# Design review: an antibody Fv against a YlxP-like protein

Target, a YlxP-like protein from Lentisphaerota: MIVGILTLELDIPQAYSLKDKRMVLNRVRDRLRQKFNVAVAEVGENDVWNAATVGVVTVSNEQRHANRMLSTVVAYVETLRDCTVADVAMEFL

Starting Fv: VH: QVQLQESGPGLVKPSETLSVTCTVSGGGELDPYTNWGWIRQPPGKGLEWIGSIYYRGKTNYNPSLKSRVTISVDTSKNQFSLKLSSVTAADTAVYYCARLKRVGVDPRTGKFSYILEHWGQGTLVTVSS VL: DIQMTQSPSTLSASVGDSVTITCRASQSISSALAWYQQKPGKAPKLLIYKASTLQSGVPSRFSGSGSGTEFTLTISSLQPDDFATYYCQQYYSTPWTFGQGTKLEIK

Predicted starting complex, target first:
């Protein structure tokens, strides 16, 4: 069993409050769950409203398959207009 | 195991551009999500962070060097490079490349924190007439 | 810029001793502090990050503590291989800055 862990550092330039940030993150989470077989959550909640880090987790039989799926998740999030992918980390367990 | 090897000119004349290249081997070199840094150490002196390069080629430079420094990546060759323009004798140093490791999310900024986990062996560059 | 000040600059000790090196930041850096060991002619080697987390493969006789502005590196049961210069480094904010170093001499 391979556990794939994707961590996304997002910039949210249009957010001017923690409420605005939460709305964007909720949309991102909902879209990712709809499109992919993943668990999604914000990592390290804080008072910063124009940036966030989001964790995405999946399981697979093969690291290559988990890698391809999580890379597709990155590409999908990069198409979203209400946030920008500033950095990406991938880890497999 | 990741290996980092610096290659530099050895000797550079004042006012010219110093160029050092880091070649990455041994795994992780095809990963577009790895971040890289440059550090220097004048002979017998301490360490100075020069700058780092991040996802999609975003850079962050030490303000003391920012006007003279460029860091770039050549993914086709598994290399990243440092250029430092208009050098003087004060730029004589051992130049190190390093692989950055993410060590968490800074609650103050909501962004990754990084450490200099794995260093190359260093290459001495002397600035002299 | 955050200034990092180490003390002492040079430390002499015998094999088997315990030694402590101190690093002070000019402002709070929370726990965003790393320690490096550098032997002559070699690159620095990461020992500790997050003030107290030991890097994989580093002997347990090395330990770190502190937060805010005051940090220590302790080497217990000093070995001949521990002769080196030690640097602290803050990674709390850029530019990342290093202490000036502490040279540990073993008699």
């Amino acid at each position: 069993m391979i556990v794939g862990i994707l961590t996304l550092e997002l910039d949210i330039p249009q957010a001017y409050s923690l409420k605005d940030k939460r709305m964007v993150l909720n949309r991102v989470r909902d879209r990712l769950r709809q499109k992919f077989n993943v668990a999604v959550a914000e990592v390290g909640e804080n008072d910063v409203w124009n940036a966030a880090t989001v964790g995405v987790v999946t399981v697979s039989n093969e690291q290559r398959h988990a890698n391809r799926m999580l890379s597709t998740v990155v590409a999908y999030v990069e198409t979203l207009r209400d946030c920008t992918v500033a950095d990406v980390a991938m880890e497999f367990l | 195991q990741v290996q980092l090897q610096e290659s530099g000119p050895g000797l550079v004349k004042p006012s010219e551009t110093l160029s050092v290249t880091c070649t990455v081997s041994g795994g992780g070199e095809l990963d577009p999500y790895t971040n890289w840094g440059w550090i220097r150490q004048p002979p017998g002196k301490g360490l100075e962070w020069i700058g780092s390069i991040y996802y999609r080629g975003k850079t962050n430079y030490n303000p003391s060097l920012k006007s003279r420094v460029t860091i770039s990546v050549d993914t086709s060759k598994n290399q990243f490079s440092l250029k430092l323009s208009s050098v003087t004798a004060a730029d004589t140093a051992v130049y190190y490349c390093a692989r950055l490791k993410r060590v968490g999310v800074d609650p103050r900024t909501g962004k990754f924190s990084y450490i200099l986990e794995h260093w190359g062996q260093g290459t001495l560059v002397t600035v002299s007439s | 810029d955050i200034q990092m000040t180490q003390s002492p600059s040079t430390l002499s000790a015998s094999v088997g001793d315990s030694v402590t090196i101190t690093c002070r930041a000019s402002q709070s850096i929370s726990s965003a502090l790393a320690w490096y060991q550098q032997k002559p002619g070699k690159a620095p080697k990461l020992l500790i990050y997050k003030a107290s987390t030991l890097q994989s493969g580093v002997p347990s006789r090395f330990s770190g503590s502190g937060s805010g502005t005051e940090f220590t590196l302790t080497i217990s049961s000093l070995q001949p291989d521990d002769f080196a210069t030690y640097y602290c480094q803050q990674y709390y904010s850029t530019p990342w800055t290093f202490g000036q170093g502490t040279k540990l001499e073993i008699k």

The site spans several target strands and a neighbouring helix. It mixes acidic residues (Glu9, Glu78, Asp87) with a hydrophobic stretch (Val88, Ala89, Met90). The starting Fv engages it through the three heavy-chain CDR loops, with heavy Asn35, Arg102 and Tyr114 converging on target Asp87.

Binder residues are labelled by chain, heavy or light, and numbered sequentially along it. Each variant is built on the current lead, initially the starting Fv, and compared with it. All structures and binding outcomes here are computed predictions, not measurements.

1. The heavy R102D variant shows reduced predicted binding. Heavy Arg102, in CDR-H3, forms a salt bridge with target Asp87, hydrogen-bonds to the Val88 backbone and rests against Ala89. With aspartate, no reliable pose emerges. Putting an acid where Asp87 had a positive partner probably removes an anchor this design depends on.

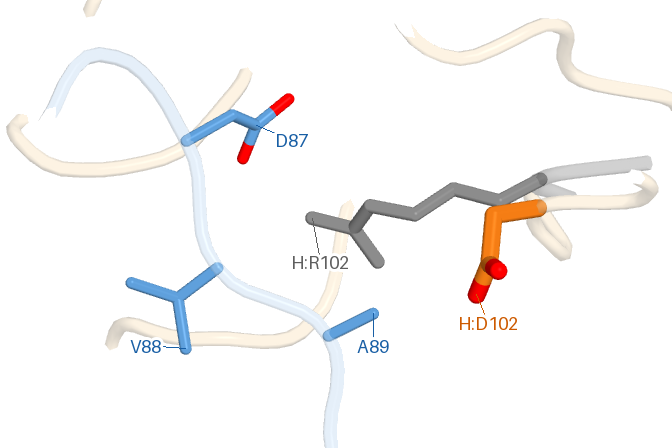
Heavy R102D, with the old side chain in gray, the new one in orange, and target Asp87, Val88 and Ala89 in blue. Dashes in these pictures mark polar contacts in a single prediction; some don't hold up in repeat predictions, and the text doesn't count them.

2. As I read the prediction, heavy K111I/F112Y is a loss for binding. In CDR-H3, heavy Lys111 lies against target Glu9 and pairs with Asp11, while heavy Phe112 covers target Thr7, Glu9, Asp87 and Ala89. The variant cannot be placed with confidence. Either the lost charge or the added hydroxyl could be responsible.

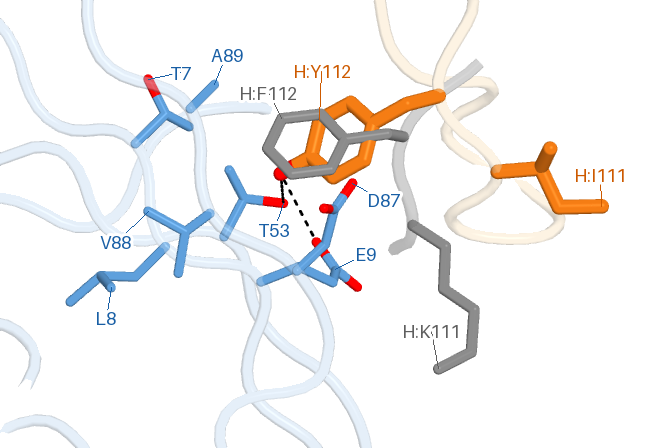
Heavy K111I/F112Y beside target Thr7, Glu9, Asp87 and Ala89.

3. Next to the current lead, the heavy P107I variant is predicted to bind worse. Heavy Pro107, in CDR-H3, only grazes target Asn46 and Val48, and the variant's pose is uncertain, so contacts explain little. Proline restricts the backbone and may help hold the loop in shape.

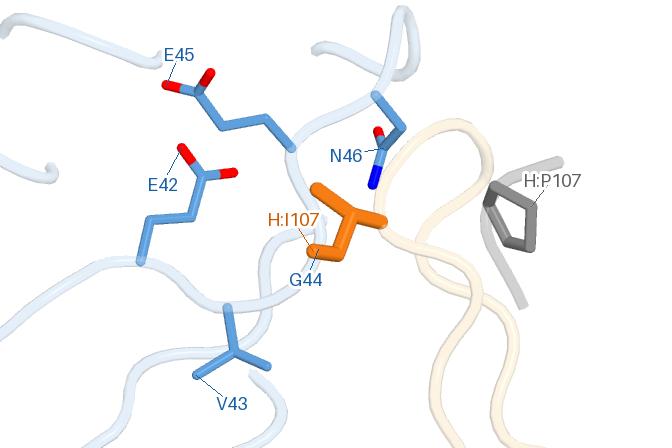
Heavy P107I, laid onto the earlier pose, near target Glu42 through Asn46.

4. Heavy K58M sends predicted binding down against the current lead. Heavy Lys58, in CDR-H2, makes only glancing contact with target Val85 and Ala86, and the methionine version has no dependable pose. Those contacts do not account for the loss, though a positive charge may be useful near this acidic surface.

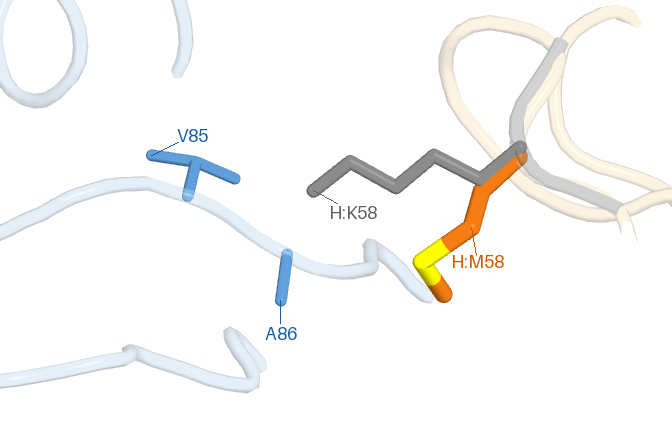
Heavy K58M, superposed on the earlier pose, with target Val85 and Ala86.

5. Under heavy R56F, modelled affinity moves downward. Heavy Arg56, in CDR-H2, forms a salt bridge with Glu78 on the target helix. Phenylalanine cannot supply that pairing, which may be why the variant finds no convincing placement.

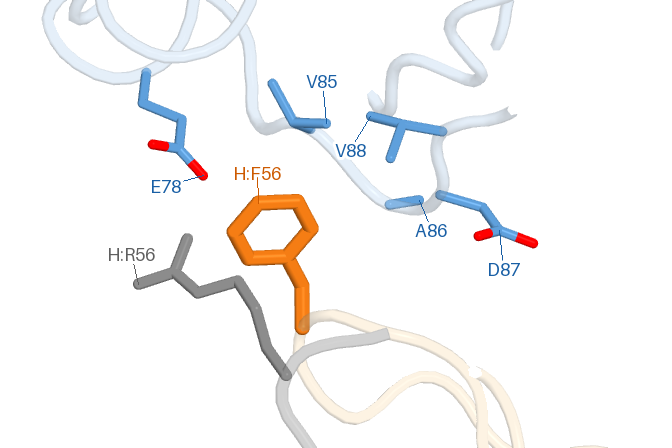
Heavy R56F with target Glu78 and Val85 through Val88.

6. The heavy Y55L variant shows weaker computed binding. Heavy Tyr55, also in CDR-H2, links helix and strand: it hydrogen-bonds to target Glu78 and lies across Val85, Asp87 and Val88. The variant's pose is unresolved. Leucine is hydrophobic but lacks the ring's reach and the hydroxyl, so it probably cannot do both jobs.

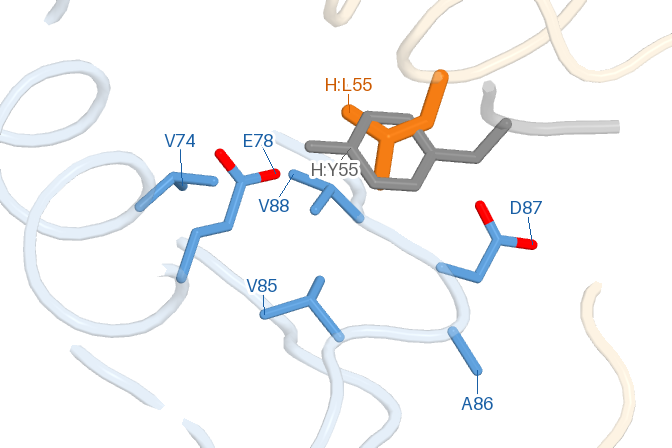
Heavy Y55L among target Val74, Glu78 and Val85 through Val88.

7. I read heavy Y54N/F112W as a predicted loss for binding. Heavy Tyr54, in CDR-H2, only brushes target Asp87, whereas heavy Phe112 sits squarely on the target strands. No trustworthy pose results. Tryptophan may be too bulky there, or heavy Tyr54 may support its own loop, and this pair cannot separate the two.

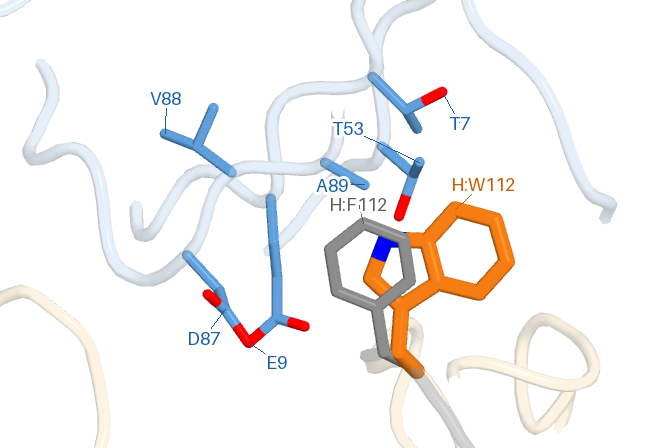
The heavy F112W swap with target Thr7, Glu9, Thr53 and Asp87 through Ala89.

8. Compared with the current lead, the heavy N35Y/Y114R variant is predicted to bind better. Heavy Asn35 (CDR-H1) and Tyr114 (CDR-H3) each hydrogen-bond to target Asp87. After the swaps, heavy Tyr35 rests on target Val88, heavy Arg114 forms a salt bridge with target Asp87, and both hydrogen-bond to the Val88 backbone. Heavy Arg102 gives up its bonds to those two residues and gains contact with target Thr7. Heavy Tyr33 also reaches target Val74, and heavy Lys58 bonds to the target Ala86 backbone. A fuller grip on this strand plausibly explains the gain, though neither swap can be credited alone. Both carry forward in the new lead.

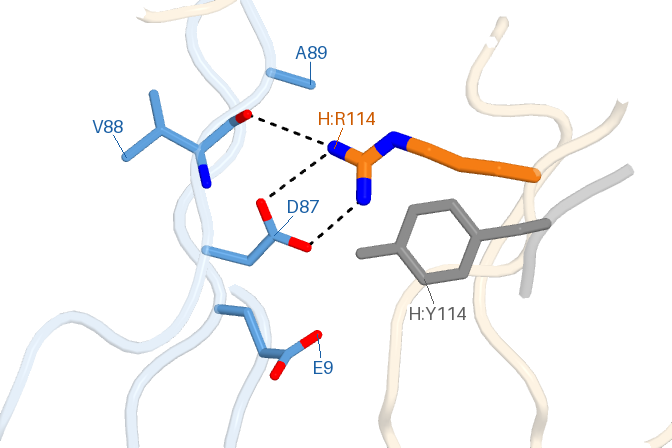
The heavy Y114R swap with target Glu9, Asp87, Val88 and Ala89.

9. With heavy Y33L, predicted binding is down against the current lead. Heavy Tyr33, in CDR-H1, spans target Val74, Val88 and Met90, while leucine reaches only Val88. The pose shifts: among other changes, heavy Arg102 pairs with target Glu91 and heavy Val105 leaves target Thr53. The new contacts apparently do not make up for poorer coverage of the hydrophobic patch.

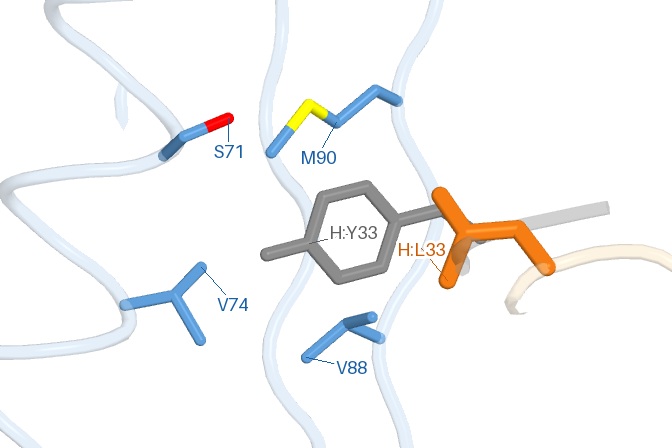
Heavy Y33L facing target Ser71, Val74, Val88 and Met90.

10. Under heavy R56M/P107L, computed affinity falls sharply. Methionine cannot keep heavy Arg56's salt bridge to target Glu78, and leucine replaces a proline that just skims target Asn46. The complex has no reliable pose. Both positions also fared worse with earlier single swaps, so lost charge and altered loop shape may each contribute.

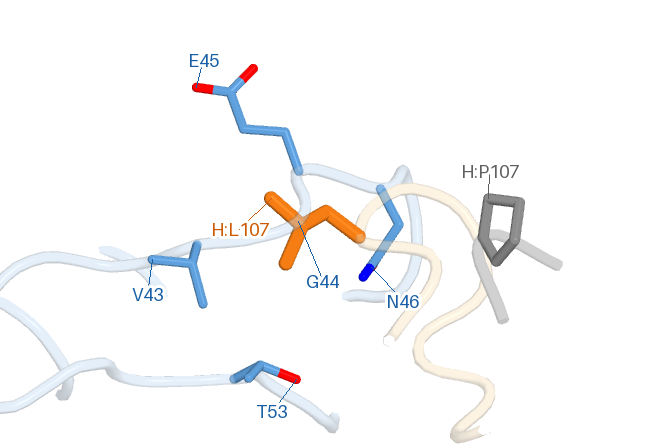
The heavy P107L swap, laid onto the earlier pose, near target Val43 through Asn46 and Thr53.

11. The heavy R108K variant shows essentially unchanged predicted binding. At this CDR-H3 position, arginine and lysine alike make only marginal contact with target Val48. The swap keeps the charge at a peripheral spot, which likely explains the tolerance. The current lead keeps its arginine.

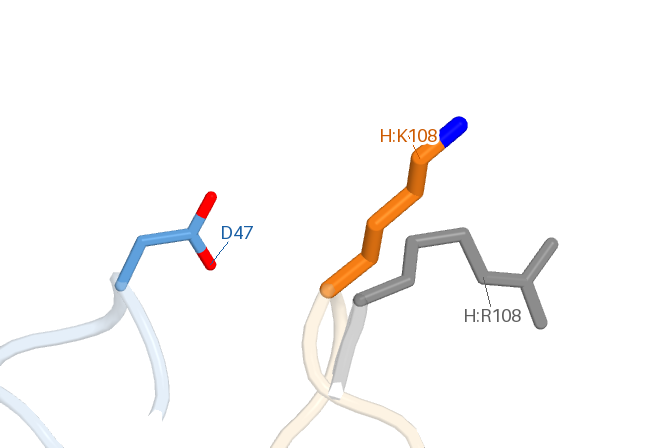
Heavy R108K near target Asp47.

12. To my eye, heavy Y33R is a large loss for predicted binding. It replaces the ring covering target Val74, Val88 and Met90 with a flexible, charged side chain, and the variant cannot be placed reliably. Together with the leucine result, this suggests that the patch needs a broad, mostly nonpolar face.

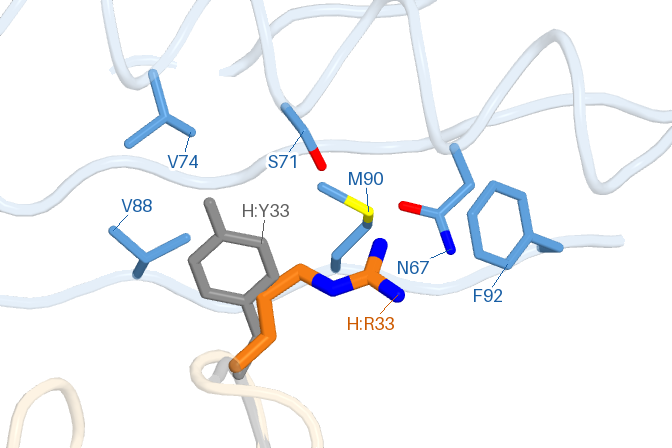
Heavy Y33R, superposed on the earlier pose, with target Asn67, Ser71, Val74, Val88, Met90 and Phe92.

13. Next to the current lead, the heavy R102D variant is predicted to bind far better. Heavy Arg102 by now only leans on target Thr7 and Ala89. Aspartate keeps the Ala89 contact and hydrogen-bonds to the target Met90 backbone. The pose shifts, bringing heavy Tyr33 onto target Ser71, moving heavy Val105 from target Thr53 to Thr7, and joining the backbones of heavy Arg108 and target Glu45 by a hydrogen bond. Heavy Lys111 and Phe112 each lose an interaction with target Glu9. The same swap hurts in variant 1, and the likely difference is that heavy Arg114 now pairs with target Asp87, freeing this position for another role. This variant becomes the lead.

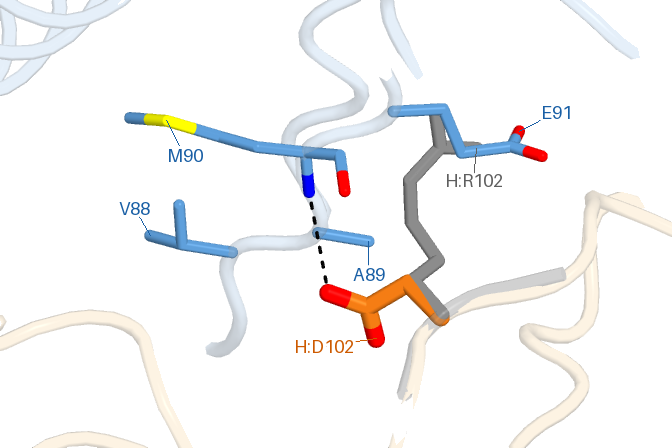
Heavy R102D, with the previous binder laid onto the new pose, beside target Val88 through Glu91.

14. Heavy F112N brings predicted binding up against the current lead. Asparagine covers less of the target than phenylalanine but still touches Thr7, Glu9 and Ala89. It adds hydrogen bonds to target Glu9 and Asp87, and its backbone bond to Glu9 returns. Heavy Lys111 gains a salt bridge with target Glu9, while heavy Arg108 loses its bond to target Glu45. A small polar group seems to suit the space between two acids better than a ring does. The swap carries forward.

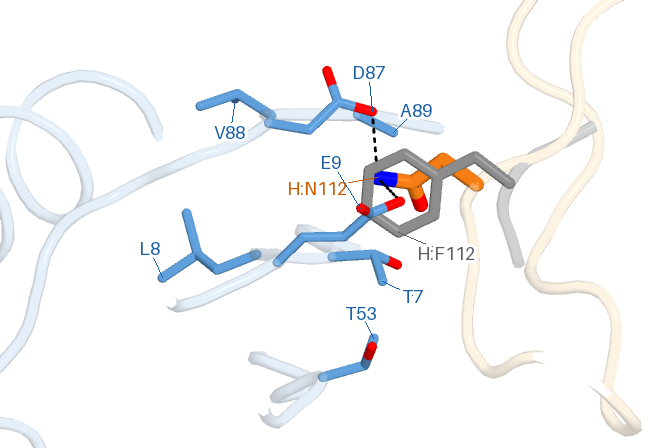
Heavy F112N among target Thr7, Glu9, Asp87 and Ala89.

15. Under heavy Y55P, expected affinity drops steeply. Heavy Tyr55 bonds to target Glu78 and lies along Val85 through Val88, whereas proline makes no lasting contact. Heavy Tyr35 also lets go of target Val88 and bonds to Asp87 instead. As with leucine, losing the ring and hydroxyl is the likely cause, and proline may distort CDR-H2 as well. The lead stands.

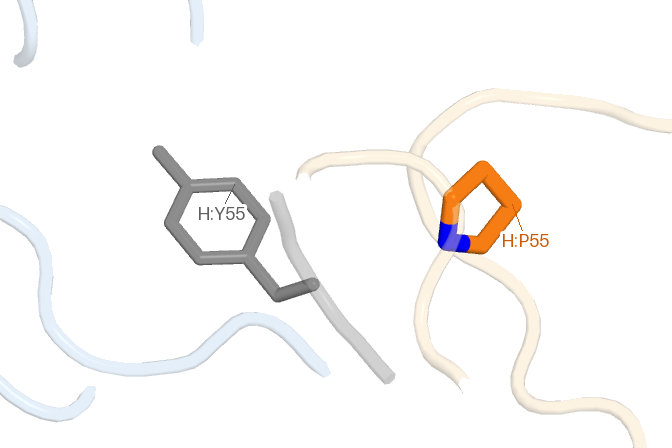
Heavy Y55P, with the previous binder laid onto the new pose and no target residue drawn.

The best design overall is variant 14, which carries heavy N35Y/R102D/F112N/Y114R. It is predicted to bind far better than the starting Fv, and its interface is modelled with confidence.

Final Fv: VH: QVQLQESGPGLVKPSETLSVTCTVSGGGELDPYTYWGWIRQPPGKGLEWIGSIYYRGKTNYNPSLKSRVTISVDTSKNQFSLKLSSVTAADTAVYYCARLKDVGVDPRTGKNSRILEHWGQGTLVTVSS VL: DIQMTQSPSTLSASVGDSVTITCRASQSISSALAWYQQKPGKAPKLLIYKASTLQSGVPSRFSGSGSGTEFTLTISSLQPDDFATYYCQQYYSTPWTFGQGTKLEIK

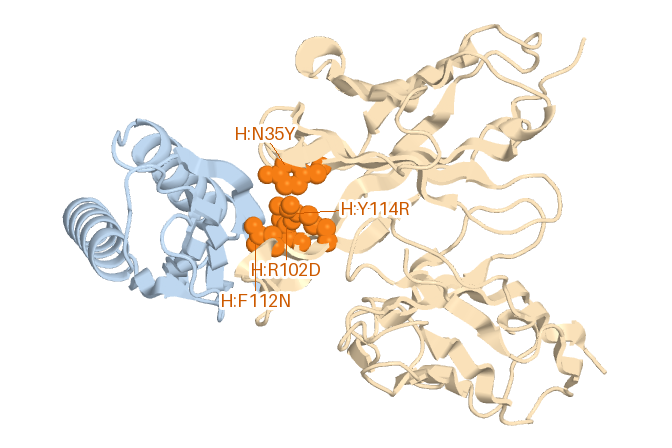
The final complex, with the target in pale blue, the binder in pale orange and the side chains that differ from the start as orange spheres.

The predictions favor a heavy-chain interface centred on the target strand from Val85 to Met90. Tyrosines at heavy 33, 35 and 55 cover its hydrophobic side chains, while heavy Tyr35, Lys58, Asp102 and Arg114 hydrogen-bond to its backbone. They also favor a positive partner for each of the main acids: heavy Arg56 for target Glu78, heavy Lys111 for target Glu9, and heavy Arg114 for target Asp87. Heavy 112 does best with a small polar side chain linking the last two acids, and heavy 108 tolerates either arginine or lysine.

The predictions argue against giving up the rings at heavy 33 and 55, the charges at heavy 56 and 58, or the proline at heavy 107. Larger aromatics at heavy 112 look unpromising, though they appear only in paired swaps. Aspartate at heavy 102 is favored once another residue supplies the salt bridge to target Asp87, and is best avoided until then.